Client: The target is a ferritin-like domain-containing protein from Bacillales.

Target sequence: MLENSYIFSAINCYAKLAKMAPNVAERNQILEIRNDEIKHFHQFVQIYTNVTGQQPKPQITEECPNTYLQGLEFAIEDEQKTVDFYLEISDETSDAHLKELLRRIAADEQNHAVWFLYYFVKSK

Starting binder: EKLSEEEFKKLEKPMVEELVKDKGVSEKRAEALFFQFMRPFGLRPSNIDEEELEDLFEFIEYLLQ

The predicted pose of the binder on its target:
Amino acid sequence: MLENSYIFSAINCYAKLAKMAPNVAERNQILEIRNDEIKHFHQFVQIYTNVTGQQPKPQITEECPNTYLQGLEFAIEDEQKTVDFYLEISDETSDAHLKELLRRIAADEQNHAVWFLYYFVKSK
Amino acid sequence: EKLSEEEFKKLEKPMVEELVKDKGVSEKRAEALFFQFMRPFGLRPSNIDEEELEDLFEFIEYLLQ
């Protein structure tokens, strides 16, 4: 069943989130997190292209949260689910390089969740 | 060309069955793999075409090797 929930694109939604940040330090950290997401995207695109011979044609459909607190809360939950997902795939694949890559990406996503939680607590 | 909801389900079903058979994952997990790996590429059942769905399947099979 396809859900009616907001469709989340970290690359675009974190740019919107950064614009809502209350100070330069939070804005800059959120933009650095966004840069990690862009790096992860390109890493996945490289694998995808190597395997399929095709470049993915991403279509961004944006329904990003409209307040800073809602955006932080949504980002925390999304990052946490992504950590679990990548760790599960890492456990299942037999390719040592893929295992290491997915674990590293999962670690980055966990680090992002901690930053967002910190800002969420500070903003309450 | 974008797939209708009916076309998507029709094409996805044998791919899900192959993942269950070949990788030993549950049907629920196989469906989740498609949904979750659409996200990094900005894809959804409502905006994906047949070629993209076949490519995504090949990508998923590669990751689970």

Consultant: Every structure and effect I describe is a computed prediction, not a measurement.

Client: Does R29L/Q36E in the binder compromise recognition of the target?

Consultant: No, predicted recognition improves, and this design becomes the parent. In the binder's second helix, R29 forms salt bridges with target E88 and E92. Leucine gives those up but reaches target F85, plausibly a good match for its nonpolar side chain. E36 keeps glutamine's contact with F85 and adds a hydrogen bond to the backbone of target Y6. Either mutation could be responsible.

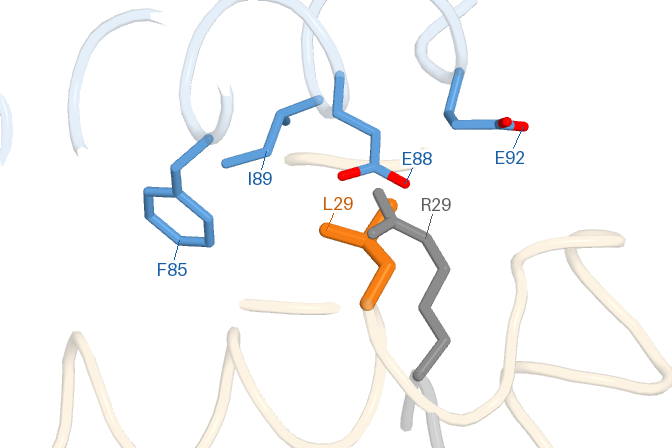
R29L near target F85, E88, I89 and E92, with the old side chain gray, the new one orange and target residues blue. Throughout, dashed lines are the polar contacts of just the one model drawn; some don't hold up in repeat predictions, and the text doesn't count them.

Client: Where does L29D/L64T stand relative to the parent?

Consultant: Far behind in predicted binding. D29 loses leucine's hold on target F85 and E88, and the binder shifts. An aspartate beside the target's glutamates is probably repelled, though T64, which meets target I89 from the third helix, may contribute.

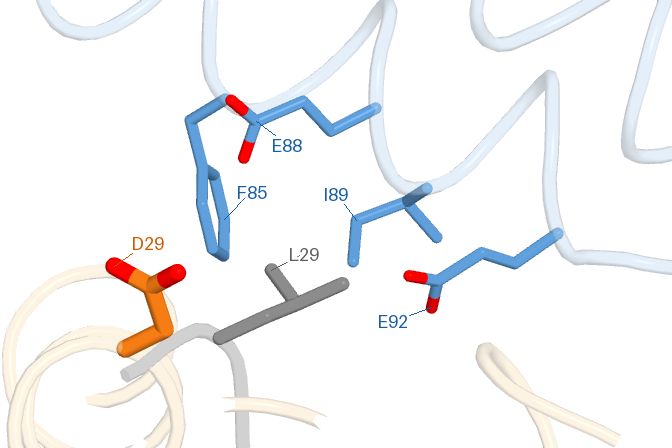
L29D with target F85, E88, I89 and E92.

Client: How would you characterise the impact of V25L/A32L on the bound state?

Consultant: The modelled complex is strongly destabilised. Loop residue 25 still touches target E92 and helix residue 32 still touches target F85, but binder L29 loses F85. The larger side chains may crowd this patch.

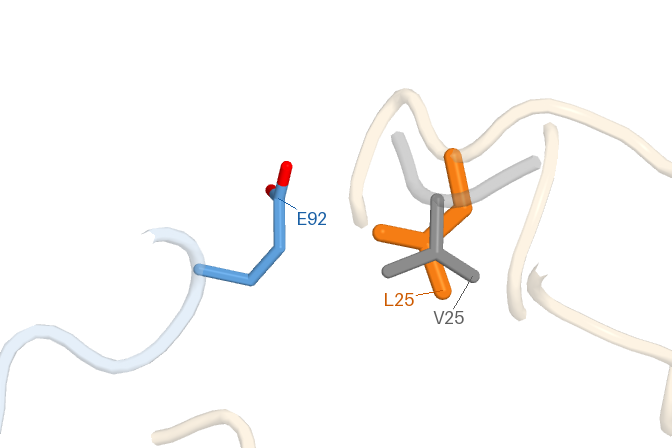
V25L beside target E92.

Client: Any binding benefit from Q65S?

Consultant: No predicted benefit, no harm, so the parent stays. At the binder's C-terminus, serine gives up glutamine's contact with target L98 but keeps the backbone hydrogen bonds to target T93 and S94, adding another to D95. The backbone seems to do the work here.

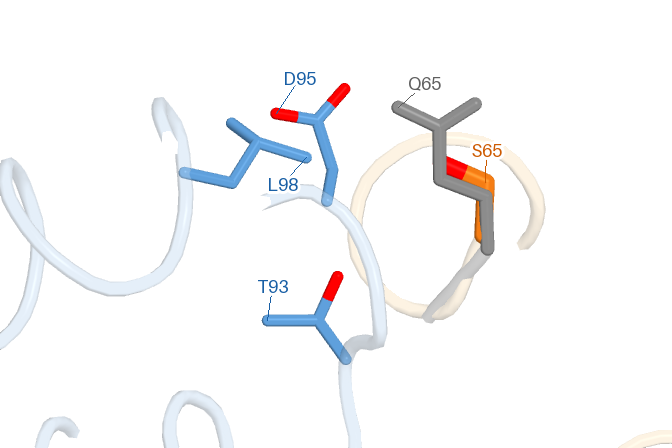
Q65S with target T93, D95 and L98.

Client: Does K23E/F41L weaken binding?

Consultant: Yes, greatly, in the prediction. Binder L41, ending the second helix, touches the same target residues as phenylalanine, F44, V45, Y48 and P56, but may fill that hydrophobic site less well. In the first helix, K23 only grazes target E92, and E23 brings a like charge with no lasting contact. I cannot separate the effects.

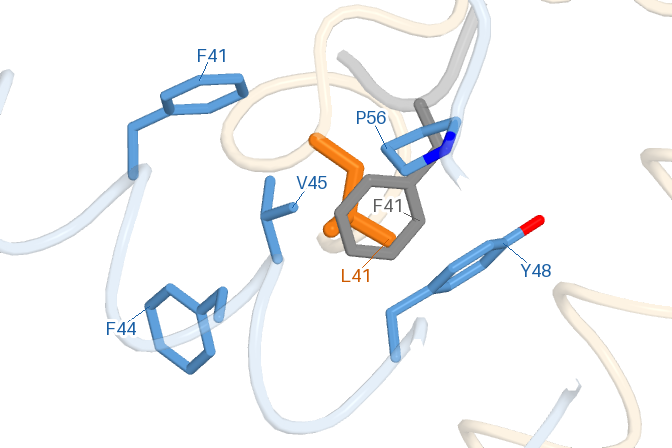
Binder F41L among target F41, F44, V45, Y48 and P56.

Client: Does F41L/G42P compromise recognition?

Consultant: Yes, predicted recognition suffers badly. The binder shifts and L41 leaves the hydrophobic site. Loop residue G42 skims target K57 and P58, while proline merely brushes target Q59. Proline may forbid a backbone turn that glycine allows, compounding the loss of the ring.

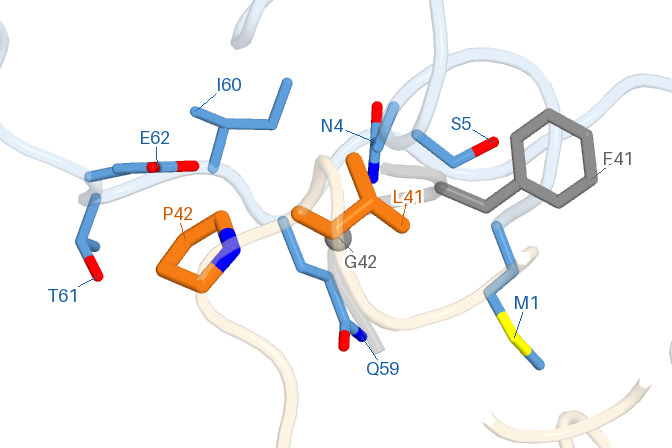
F41L/G42P, with the old binder laid onto the new pose, near target M1, N4, S5 and Q59 to E62.

Client: Where does L56K/L63S stand against the parent?

Consultant: Far behind, with no reliable bound arrangement predicted. In the parent's third helix, L56 lightly touches target Y48 and L63 hydrogen-bonds through its backbone to target T93. Serine could make that bond too, so I suspect the loss of nonpolar bulk, at the interface or within the binder.

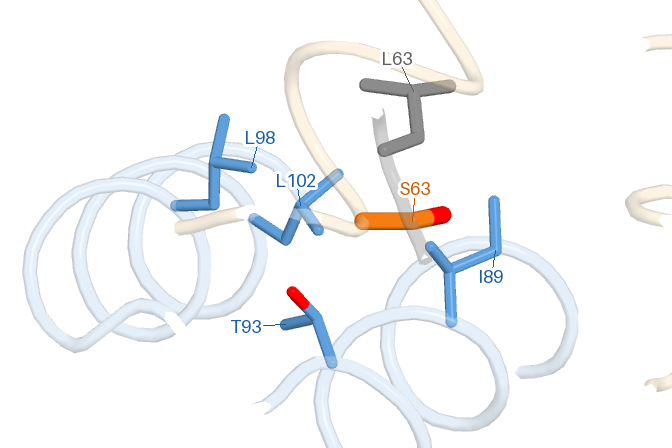
L63S laid onto the parent's pose, with target I89, T93, L98 and L102.

Client: What does F41H/G42A do to the bound state?

Consultant: It is predicted to be destabilised. The binder moves, and neither new residue keeps a stable target contact. Histidine is more polar than phenylalanine, probably a poor match for the site around target F44 and Y48, and alanine may also restrict the loop.

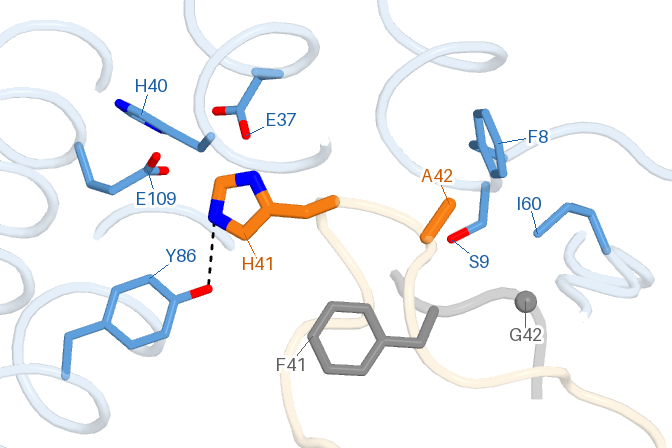
F41H/G42A, with the old binder laid onto the new pose, near target F8, S9, E37, H40, I60, Y86 and E109.

Client: Any benefit from G42D/L63K?

Consultant: None. It is a severe predicted liability, and the binder cannot be placed with confidence. Charges replace the loop glycine near target P58 and the leucine near target L98. Lysine would plausibly be unwelcome in those nonpolar surroundings, but losing glycine could matter as much.

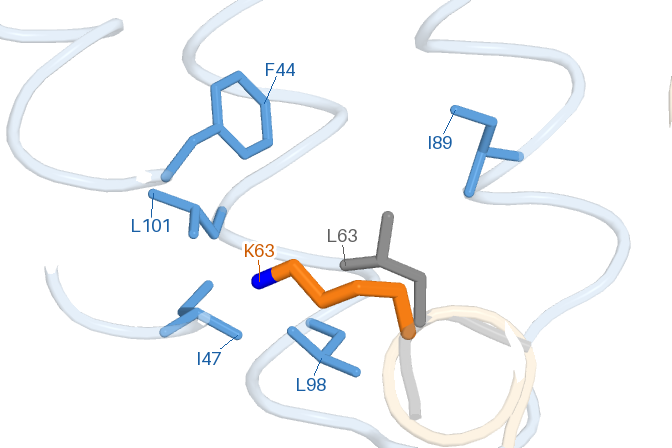
L63K laid onto the parent's pose, with target F44, I47, I89, L98 and L101.

Client: Does L64F weaken binding?

Consultant: Yes, it is predicted to. Leucine only skirts target I89, E92 and T93, whereas phenylalanine rests against I89 and E92. Binder F37 meanwhile trades target I7 for I89. These contacts do not clearly explain the decline.

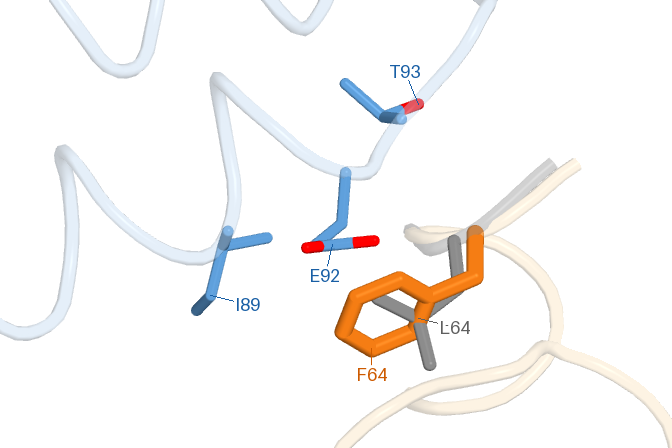
L64F with target I89, E92 and T93.

Client: Does L29F/Q65F compromise recognition?

Consultant: Yes, severely, according to the prediction. F29 adds target I89 to leucine's contacts. F65 keeps backbone bonding to target S94 but loses target T93, D95 and L98. Since serine is tolerated at 65, the trouble may be aromatic bulk at either position.

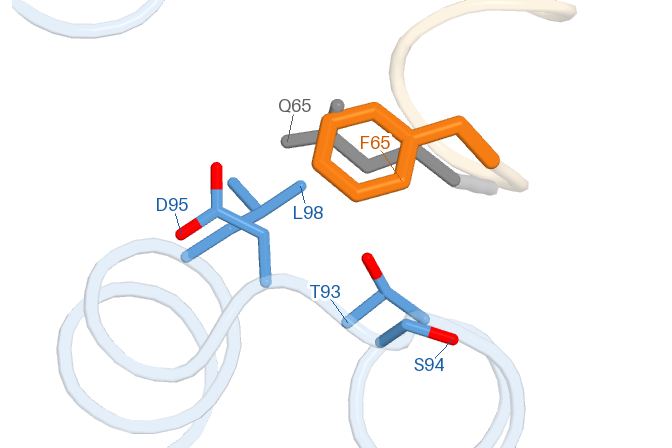
Q65F with target T93, S94, D95 and L98.

Client: Where does L33A/L43M stand relative to the parent?

Consultant: Ahead in predicted binding, so it is the new parent. In the second helix, A33 keeps target F85 but releases target I89, which binder L29 now reaches. In the loop, L43 hardly meets target Y48, while the longer, flexible methionine lies against Y48 and P56. Binder F37 also gains target Y86, and R39 swaps its salt bridge from target E62 to D78. Trimming one side chain and extending another may seat the binder better, though neither is isolated.

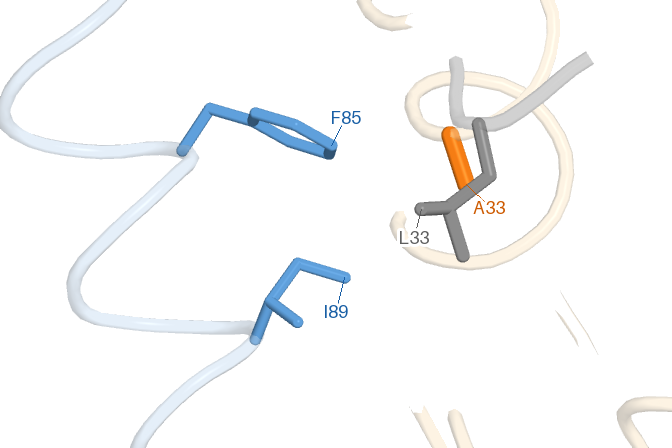
L33A with target F85 and I89.

Client: How would you characterise the impact of L29Y?

Consultant: The computed bound state is greatly destabilised. Tyrosine keeps target F85, E88 and I89, adds E92 and hydrogen-bonds to the I89 backbone. Yet binder Q65 loses its hold on target T93 and L98. A ring at 29 may displace the nearby C-terminus, which would also fit the phenylalanine design.

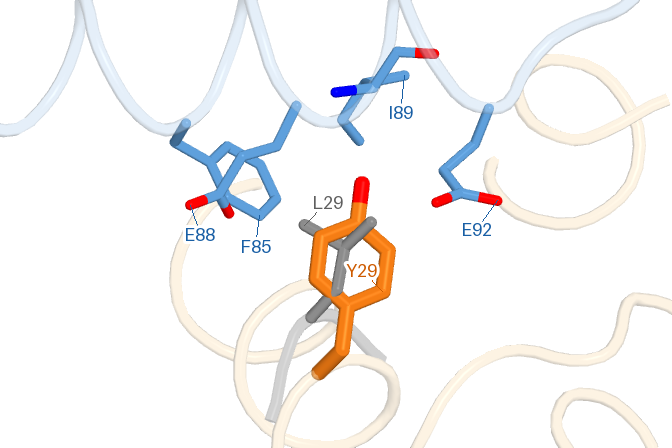
L29Y with target F85, E88, I89 and E92.

Client: Any binding benefit from P40F?

Consultant: Yes, a predicted benefit, and it becomes the parent. Near the end of the second helix, proline scarcely reaches target F41, while phenylalanine nestles against target F41 and F44. Burying more of that aromatic surface is the likely gain.

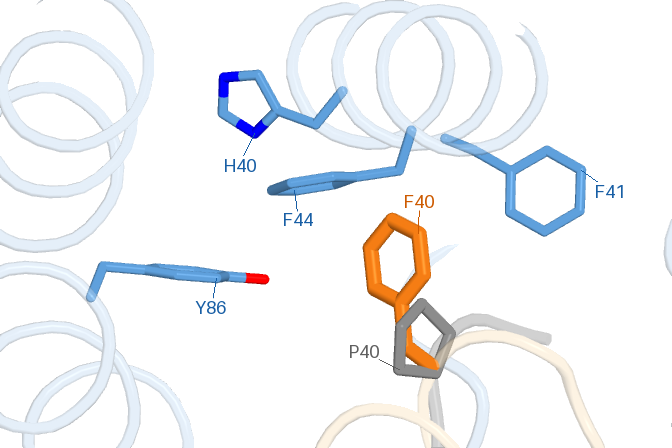
P40F with target H40, F41, F44 and Y86.

Client: Does F41W in the binder weaken binding?

Consultant: No, predicted binding looks unaffected, and the parent stays. Tryptophan keeps phenylalanine's contacts, adding target F41 and a backbone hydrogen bond to target Q59. However, binder M43 loses target Y48 and P56, so gains and losses may cancel.

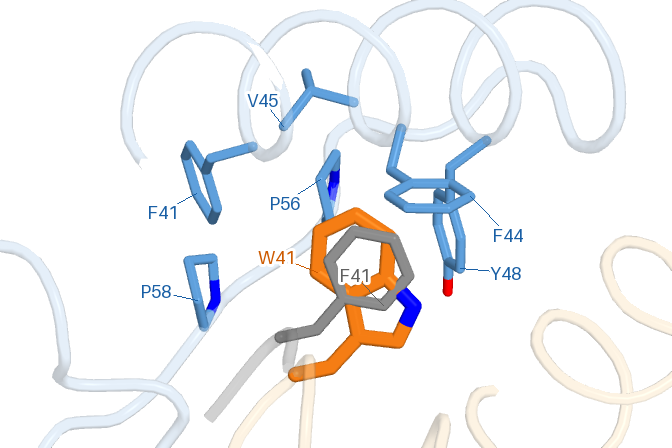
Binder F41W among target F41, F44, V45, Y48, P56 and P58.

Client: Does F35N compromise recognition?

Consultant: No, predicted recognition is about the same, and the mutation is not kept. F35, in the second helix, only brushes target S5, and asparagine makes no persistent contact. The ring apparently contributes little.

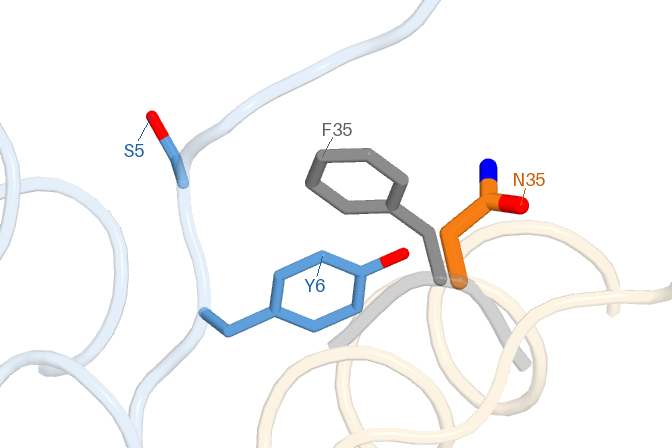
F35N near target S5 and Y6.

Client: Where does V25H/F59Y stand against the parent?

Consultant: Behind it in predicted binding. H25 turns valine's contact with target E92 into a hydrogen bond, but binder L29 loses target I89 and Q65 loses target T93 and L98. In the third helix, Y59 keeps target I47 and Y48 while losing F44. Bulk at 25 or a hydroxyl in this nonpolar site could be the cost.

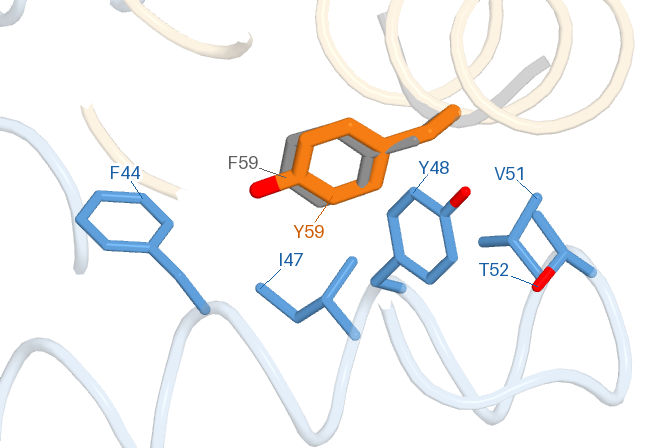
F59Y with target F44, I47, Y48, V51 and T52.

Client: What is the impact of E36Q/R39K on the bound state?

Consultant: It is essentially unaltered in the prediction, so the parent stands. Q36 touches target F85 as glutamate does. K39 loses arginine's contact with target Y6 but keeps the salt bridge to target D78. The charge at 36 seems dispensable, hinting that R29L drove the earlier gain.

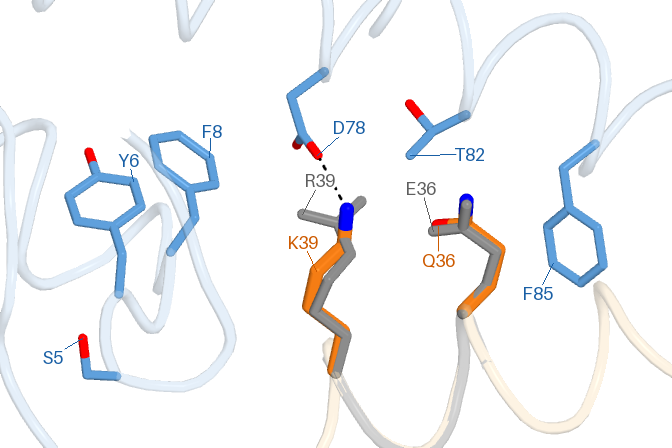
E36Q/R39K with target S5, Y6, F8, D78, T82 and F85.

Client: Any benefit from F8Y/R44L?

Consultant: None. The predicted harm is large, with no dependable binding position. Binder F8, in the first helix, has no regular target contact, and loop residue R44 only grazes target E3, I7, Q59 and T61. Such light contacts do not explain the result; the binder's own fold may be disturbed.

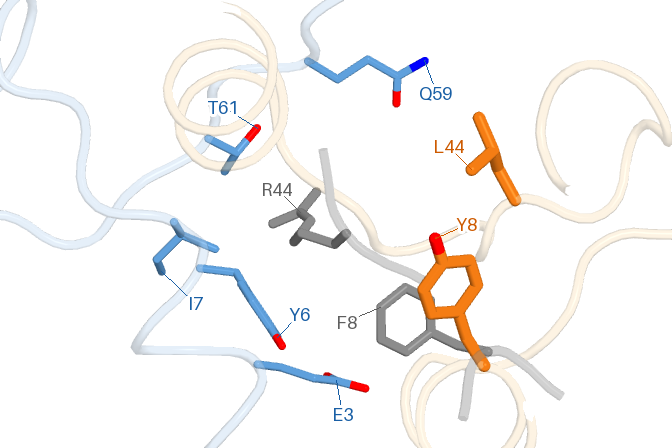
F8Y/R44L laid onto the parent's pose, with target E3, Y6, I7, Q59 and T61.

Client: Which design is best overall?

Consultant: The one carrying R29L/L33A/Q36E/P40F/L43M. Its interface is confidently modelled, and its predicted binding is far better than the starting binder's.

Final sequence: EKLSEEEFKKLEKPMVEELVKDKGVSEKLAEAAFFEFMRFFGMRPSNIDEEELEDLFEFIEYLLQ

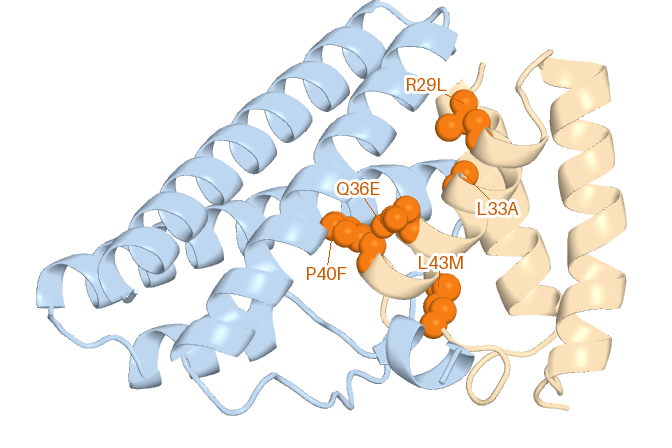
The final complex, with the target pale blue, the binder pale orange and side chains that differ from the start as orange spheres.

Client: What does this target want from a binder?

Consultant: The predictions favor closely fitted hydrophobic side chains on two patches. Around target F85 and I89, they favor leucine at binder 29, small residues at 25, 32 and 33, and F37 reaching across to target Y86 and F44. Across target F41, F44, Y48 and P56, they favor phenylalanine at binder 40, phenylalanine or tryptophan at 41, and methionine at 43. Binder F59, Y62 and L63 extend the cover over target I47, V51 and L98.

At the edges, arginine or lysine at binder 39 pairs with target D78, and the C-terminal backbone bonds to target T93 and S94. The predictions disfavor rings at binder 29 and 64, even though they add contacts. With less certainty, because those mutations come in pairs, they also argue against aspartate at 29, leucine or histidine at 41, polar residues at 63, and replacing G42.